Researcher: A phenylalanine next to the C terminus stands out at this site, offering a nanobody both its ring and its backbone. It belongs to the target, a bacterial DUF3024 domain-containing protein: MEFNSVQTQQIKQNMRLFTERLYPNGHIPDEFDVQYRTDNNNILIYQKQLVCPCGTPQTIEKQIARLTWSEADDNWQLFYVDNNKWQPYPDCPAGTLSALLKQVLDDKSDRFIFS

The starting nanobody, numbered sequentially like the target, is: QVQLQESGGGLVQPGGSLRLSCAASGFPIRFFLMSWVRQAPGKGLEVVSDIRNRGSYIYYADSVRGRFTISRDNAKNTLYLQMNSLKPEDTAVYYCAKSVYYEGDWHITYRGPGTQVTVSS

Computed backbone of the complex, before any changes:
């Protein structure tokens, strides 16, 4: 199932604002450091970096967060990675897209690590 | 522009103390894993300490545990390293860094120019 055009625009707008909070004024050390993609009813947030400027460049990819749209509940649900498995965020894991993205940044339960 | 600028290094006698500061700009350090790394003369880089976004996880290398304390001030966007009971072996250039732990190794994604710490009689 793909997101419809309204959902797609909502996602793009929210992810732009989210990224701007991490790298204000476009001061990103790598062009595509923090990225997202959609997969069915999910938004997957990940971090992709080139490392080792004094040696062979190596791309490292780190999964950060998953936001899943629930048609049944008419809301989004937030997940984090623990031992390569997605787990529900321990506090207030469901809500609006903007509220959950704010929670990824505030992260009071300390589950999301940006590098 | 993303920038990290270290300060507070210098010459100190064994047993002395120094406090390093790292002013960050272009990104809010509170969201990122931040590290102090050092390079002694003729040696490779060693991760000295790491701190996570809320300070819930702090790592220290065995060589500095109990003597060094990492901290940060999110309002000033500044990372600190308090170094006590300094030894000649702590002589190195110290760098403030954004880093990632991958496949058993630390990899620096960005660092400042460093500050020299020399511990000598």
């Amino acid at each position: 199932m793909e997101f419809n055009s309204v959902q797609t625009q909502q996602i793009k707008q929210n992810m732009r604002l989210f990224t701007e909070r991490l790298y204000p004024n476009g001061h990103i050390p790598d062009e595509f450091d923090v990225q997202y993609r959609t997969d069915n009813n999910n938004i997957l947030i990940y971090q992709k970096q080139l490392v080792c400027p004094c040696g062979t460049p190596q791309t490292i990819e780190k999964q950060i967060a998953r936001l899943t749209w629930s048609e049944a509940d008419d809301n989004w649900q937030l997940f984090y990675v623990d031992n390569n498995k997605w787990q529900p965020y321990p506090d207030c894991p469901a809500g609006t897209l903007s509220a959950l993205l704010k929670q990824v940044l505030d992260d009071k339960s300390d589950r999301f690590i940006f590098s | 522009q993303v920038q990290l600028q270290e300060s507070g290094g210098g010459l100190v006698q064994p047993g002395g103390s120094l406090r390093l500061s790292c002013a960050a700009s272009g990104f809010p350090i509170r969201f990122f894993l931040m590290s102090w790394v050092r390079q002694a003369p003729g040696k490779g880089l060693e991760v000295v300490s790491d701190i996570r976004n809320r300070g819930s996880y702090i790592y220290y290398a065995d060589s500095v545990r109990g003597r060094f304390t990492i901290s940060r001030d999110n309002a000033k966007n500044t990372l600190y390293l308090q170094m006590n009971s300094l030894k000649p072996e702590d002589t190195a250039v110290y760098y403030c860094a954004k880093s990632v732990y991958y496949e058993g190794d630390w990899h620096i994604t960005y660092r400042g120019p460093g500050t020299q710490v020399t511990v000598s009689s």

How do they meet?

Modeller: All structures and outcomes here are predictions rather than measurements, and real binding may differ. That residue, target Phe114, lies against binder Phe32 and forms a backbone hydrogen bond with binder Leu33. The binder's CDR1 loop also covers target Leu22 and Tyr23, CDR2 sits by target Asp110, and CDR3 reaches target Gln49, Val51 and Ile60.

Researcher: True or false: P28A+H107Y+T109A changes binding very little.

Modeller: False; predicted binding improves greatly. In CDR1, Ala28 forms a backbone hydrogen bond with target Leu22, where proline only rested, perhaps because alanine has the amide hydrogen proline lacks. In CDR3, Tyr107 keeps histidine's contact with target Val51, while Ala109 mostly releases target Gln49. No substitution can be credited alone. This mutant becomes the template, the best design so far, on which further substitutions are made.

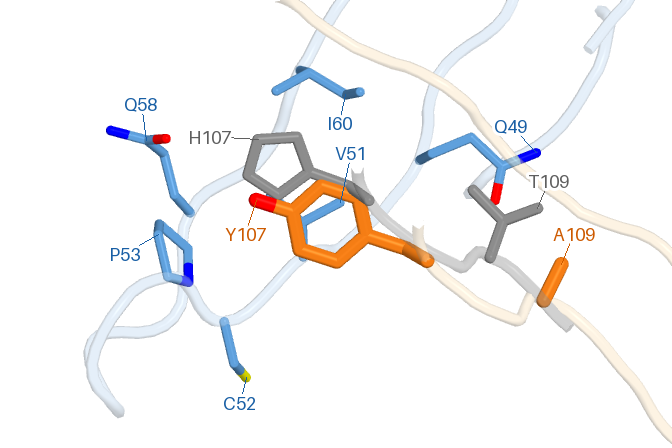
H107Y+T109A near target Gln49 and Val51, with old side chains gray, new ones orange and target residues blue. Each close-up shows one of several predicted models, with close polar atoms joined by dashes; the text goes by what most predictions agree on, which may be fewer bonds.

Researcher: Would F32R+Y110V strengthen the grip?

Modeller: No, the predicted grip is far weaker, with no reliable placement of the binder. In the template, binder Phe32 nestles among target Leu22, Tyr23, Val34 and Phe114, whereas Tyr110 only grazes target Pro29. Putting a charge into that hydrophobic cluster is the likelier problem.

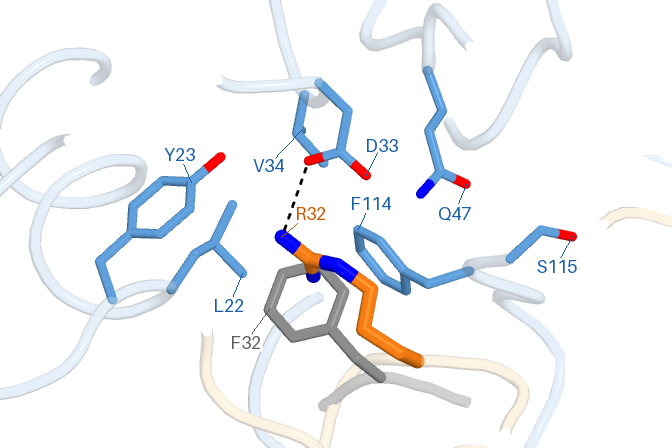
F32R among target Leu22, Tyr23 and Phe114.

Researcher: Would F31V+N53Y+R54K bind better or worse than the template?

Modeller: Far worse, by prediction, and no trustworthy pose emerges. The mutant shrinks Phe31, which covers target Leu22 and Leu105, enlarges the loosely engaged Asn53, and replaces Arg54, which hydrogen-bonds to the backbone of target Asp106. Any of these could be responsible.

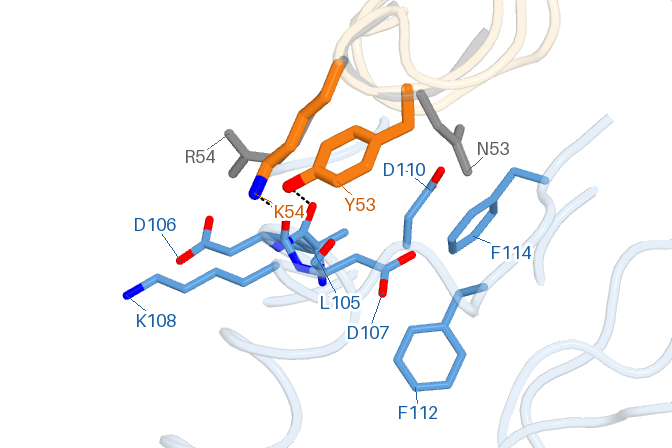
N53Y+R54K beside target Asp106, Asp110 and Phe112.

Researcher: True or false: V100I+Y101E makes little difference.

Modeller: True, as modelled. Ile100 keeps valine's contacts with target Gln49 and Ser115 and adds Gln47 and Ile60. Glu101 makes backbone hydrogen bonds to target Lys62 and Ser115, where tyrosine only brushed the latter. These extra CDR3 contacts bring no clear benefit, so the template stays.

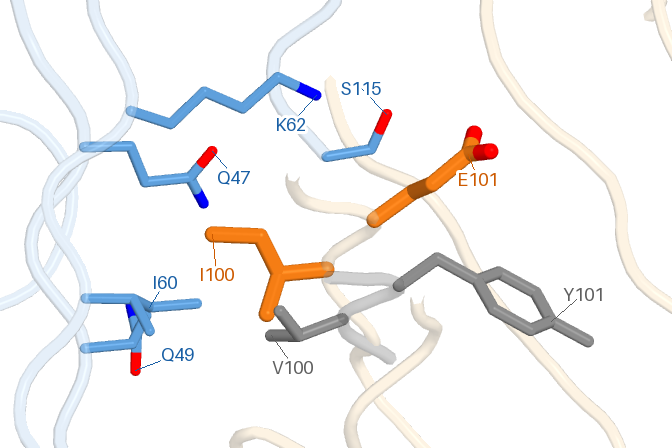
V100I+Y101E near target Gln49, Lys62 and Ser115.

Researcher: Would Y102S+Y110F tighten binding?

Modeller: No, computed binding weakens sharply. Ser102 still meets target Ile60, though with much less surface to offer than tyrosine. Position 110 trades a faint contact with target Pro29 for faint ones with target Glu31 and Phe32, and binder Lys98 loses its salt bridge to target Asp33. The missing ring or bridge may contribute.

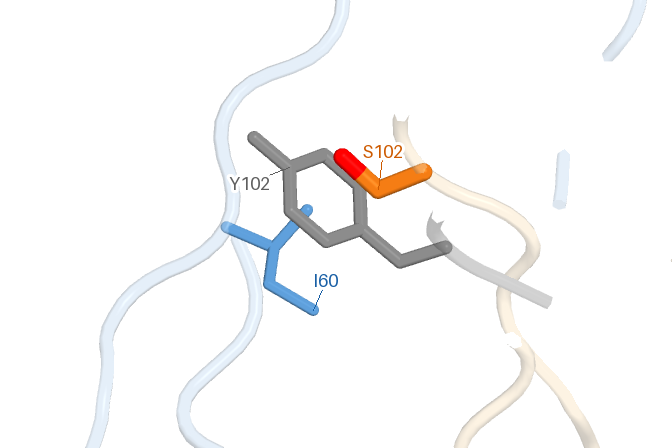
Y102S beside target Ile60.

Researcher: Is N53R+S99I better or worse than the template?

Modeller: Better, in the prediction. Asn53 only skimmed the target, but Arg53 hydrogen-bonds to the backbone of target Val104, Leu105 and Phe112, lies against Phe114 and forms a salt bridge with Asp107. Its long reach and positive, hydrogen-donating tip seem suited to those carbonyls and that acid. Ile99, like serine, hardly reaches target Ser115, so the contacts point to arginine, though its effect is not isolated. Both substitutions join the template.

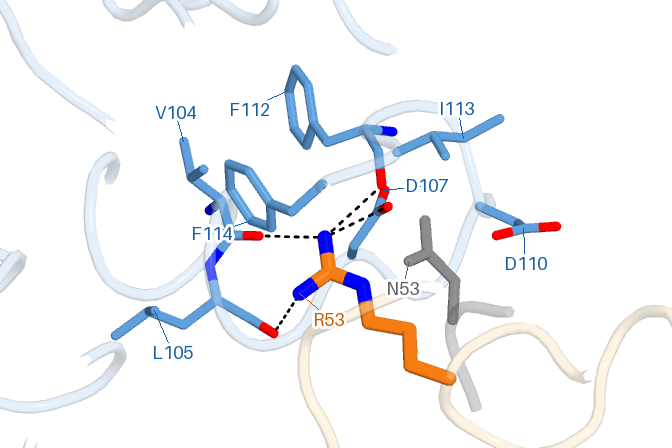
N53R among target Val104, Leu105, Asp107 and Phe112.

Researcher: True or false: F31Y+F32L leaves binding much the same.

Modeller: False; predicted binding deteriorates. Tyr31 holds target Leu22 and Leu105 but loses Arg21. Leu32 keeps target Phe114 and adds Ser115, while leaving Leu22 and Tyr23. The binder shifts, and Ala28 loses its backbone bond, suggesting that the original rings help seat CDR1.

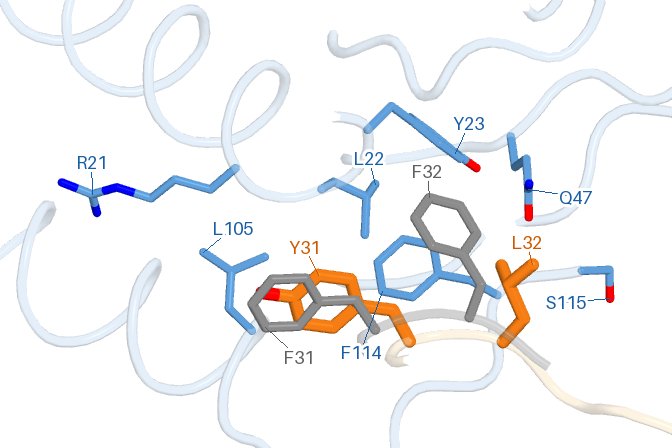
F31Y+F32L near target Leu22, Tyr23 and Phe114.

Researcher: Would A28P+R53G+V100I strengthen the hold?

Modeller: No, the modelled hold is much weaker. Pro28 rests on target Leu22 and Pro24 without the backbone bond, and Gly53 gives up arginine's whole network. Ile100 still meets target Gln49 and was tolerated earlier, so the other substitutions are the likelier causes.

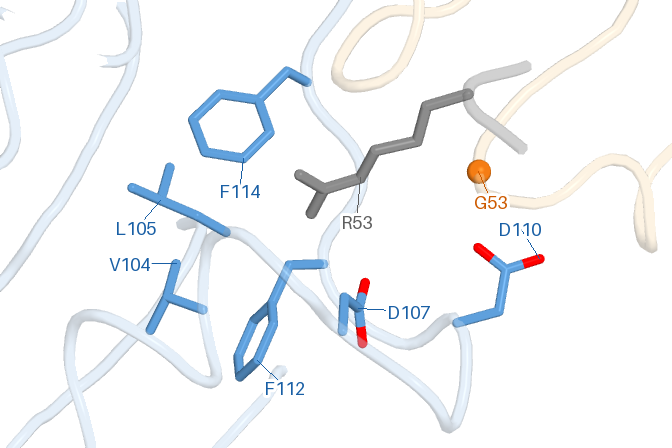
R53G near target Leu105, Asp107 and Asp110.

Researcher: Would F31L+R53K+Y102P bind better or worse?

Modeller: Worse than the template, as computed. Lys53 preserves the salt bridge to target Asp107 and the bonds to Val104 and Phe112, but misses Leu105 and Phe114. Charge alone may not replace arginine's broader tip. However, Leu31 also loses target Arg21, and Pro102 loses target Val51, so the cause is uncertain.

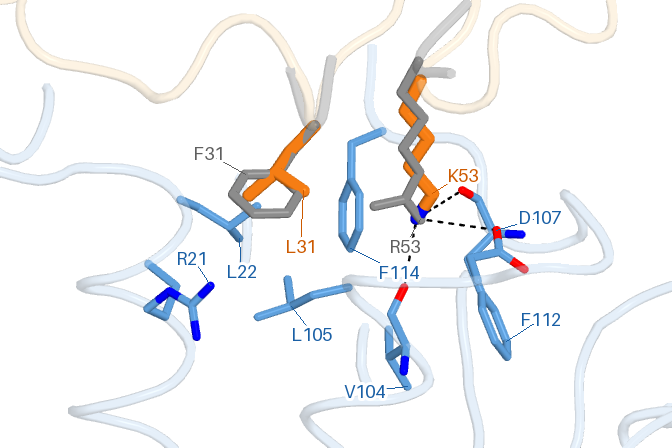
F31L+R53K near target Leu22, Leu105 and Asp107.

Researcher: True or false: F32V+R54Y+Y102F hardly alters binding.

Modeller: False; expected binding falls steeply. Val32 retains only target Phe114, apparently too short to span across to Leu22 and Tyr23, and binder Ala28 loses its backbone bond. Tyr54 preserves the bond to target Asp106, while Phe102 keeps target Ile60 but loses Val51.

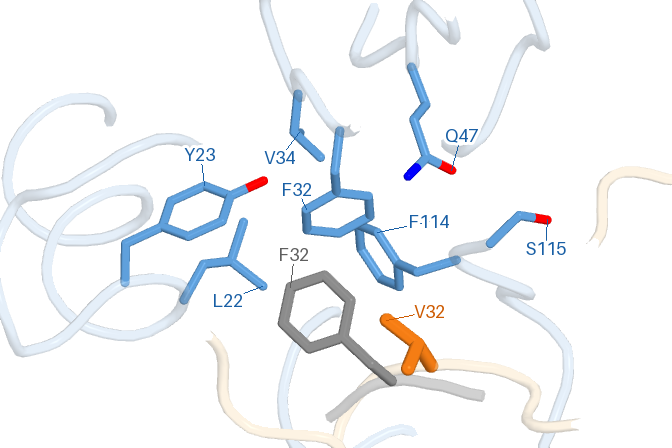
F32V among target Leu22, Tyr23 and Phe114.

Researcher: Would F32I+Y102W improve the grip?

Modeller: No, it greatly weakens the predicted grip. Ile32 leaves the hydrophobic cluster for target Ser115, the binder shifts, and its Phe27 and Ala28 lose their holds on target Tyr23 and Leu22. Trp102 stays on target Ile60 and trades Val51 for a hydrogen bond to the Glu61 backbone, which apparently cannot compensate.

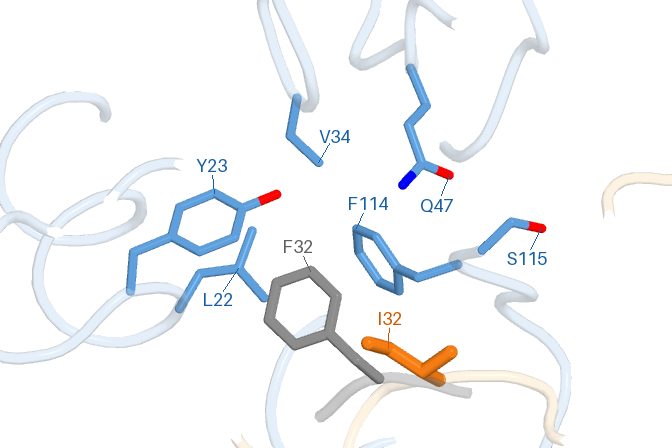
F32I near target Tyr23, Phe114 and Ser115.

Researcher: Does A28D+R53W+K98L fare better or worse than the template?

Modeller: Far worse, in the model. Asp28 keeps the backbone bond and adds a salt bridge to target Arg21, while Leu98 moves from target Ser115 to target Phe32. Trp53 merely leans on target Asp106, and losing arginine's polar network plausibly outweighs the new bridge.

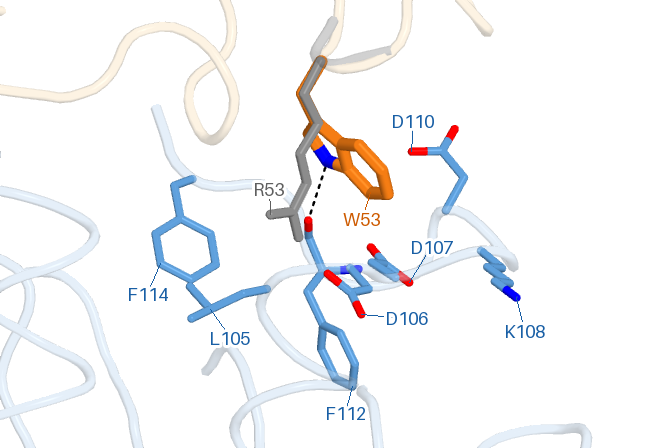
R53W beside target Asp106, Asp107 and Phe112.

Researcher: True or false: F32L+V100L has little effect.

Modeller: False; modelled binding deteriorates badly. Leu32 touches target Phe114 and the target's own Phe32, but abandons Leu22 and Tyr23. The pose shifts, breaking Ala28's backbone bond and the salt bridge from binder Arg52 to target Asp110. Leu100 reaches beyond target Gln49 to Ile60, Lys62 and Ser115 without rescuing it. Hydrophobicity alone seems insufficient at binder position 32.

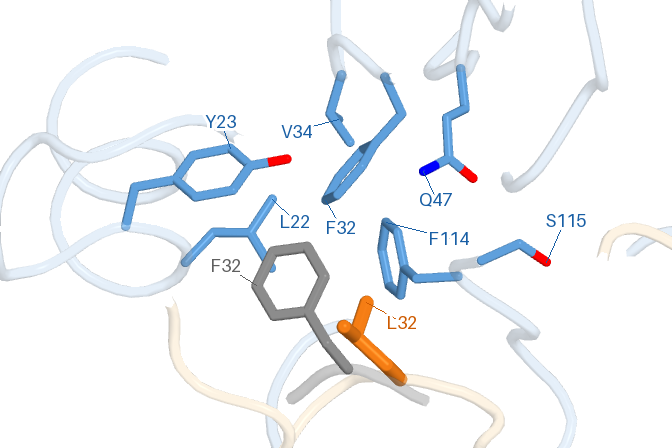
F32L near target Leu22, Tyr23, Phe32 and Phe114.

Researcher: Would F27E+I99L+Y102I strengthen binding?

Modeller: No, predicted binding is far weaker, and the pose is too uncertain to read new contacts. The mutant removes the Phe27 ring from target Tyr23 and the Tyr102 ring from target Val51 and Ile60. Either loss could matter, whereas Ile99 has little contact to lose.

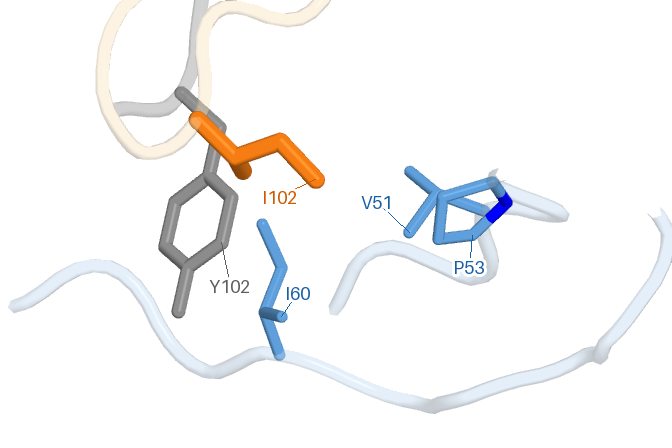
Y102I near target Val51, Pro53 and Ile60.

Researcher: Would V100I+D105R bind better or worse?

Modeller: Neither; the prediction is about the same. Ile100 adds target Lys62 and Ser115 to its Gln49 contact, while binder Tyr102 loses target Val51. Binder position 105 has no lasting contact with either charge, which may explain its tolerance. Neither substitution is kept.

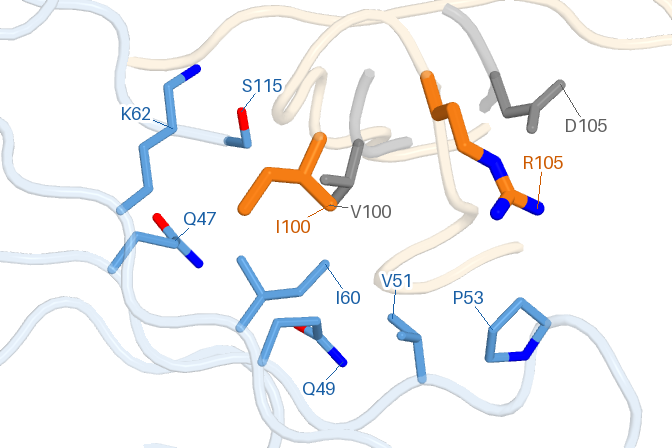
V100I+D105R with target Gln49, Lys62 and Ser115.

Researcher: True or false: F31A+R53M changes binding very little.

Modeller: False; computed binding drops heavily. Ala31 loses target Arg21 and Leu105 and scarcely reaches Leu22. Met53 lies against target Leu105 and Asp107 but makes neither arginine's hydrogen bonds nor its salt bridge. Both losses probably contribute.

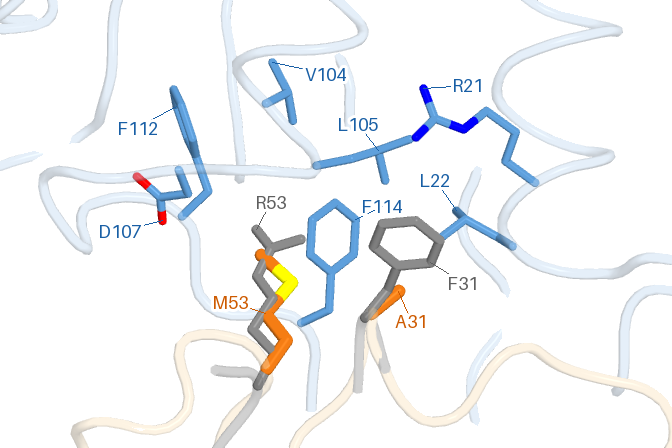
F31A+R53M near target Leu22, Leu105 and Asp107.

Researcher: Which design is best overall?

Modeller: The one carrying P28A+N53R+S99I+H107Y+T109A, which has a confidently modelled interface and is predicted to bind far better than the start. Its sequence is: QVQLQESGGGLVQPGGSLRLSCAASGFAIRFFLMSWVRQAPGKGLEVVSDIRRRGSYIYYADSVRGRFTISRDNAKNTLYLQMNSLKPEDTAVYYCAKIVYYEGDWYIAYRGPGTQVTVSS

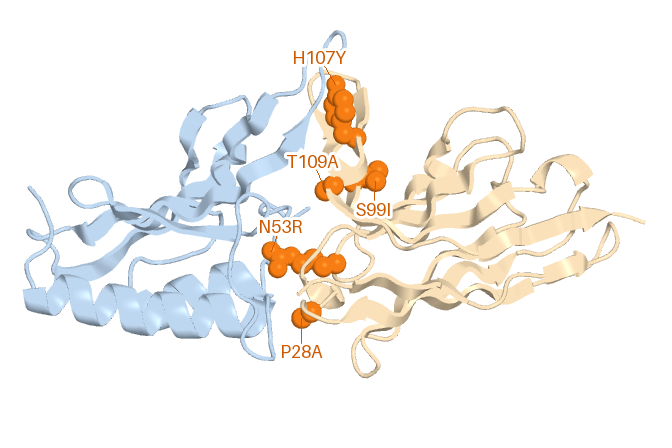
The final complex, with the target pale blue, the binder pale orange and the side chains that differ from the start as orange spheres.

Researcher: What does this target want from a binder?

Modeller: The predictions favor an aromatic CDR1 beside a positively charged CDR2, though every mutant combines substitutions, so individual roles are inferred. In CDR1, that means Phe27 on target Tyr23, Phe31 on target Leu22 and Leu105, and especially Phe32 spanning target Leu22, Tyr23 and Phe114. Binder Ala28 and Leu33 add backbone hydrogen bonds on either side.

In CDR2, they favor Arg53 for the backbone carbonyls and acid around target Asp107, flanked by Arg52 on target Asp110 and Arg54 on target Asp106. In CDR3, Tyr102 and Tyr107 cover the hydrophobic surface around target Val51 and Ile60, while extra contacts from positions 100 and 101 bring no evident gain.

They disfavor aliphatic or charged replacements for binder Phe32, proline at 28, and exchanging Arg53, even for lysine. Every mutant that replaces Phe31 or Tyr102 also fares worse, so those rings are best kept.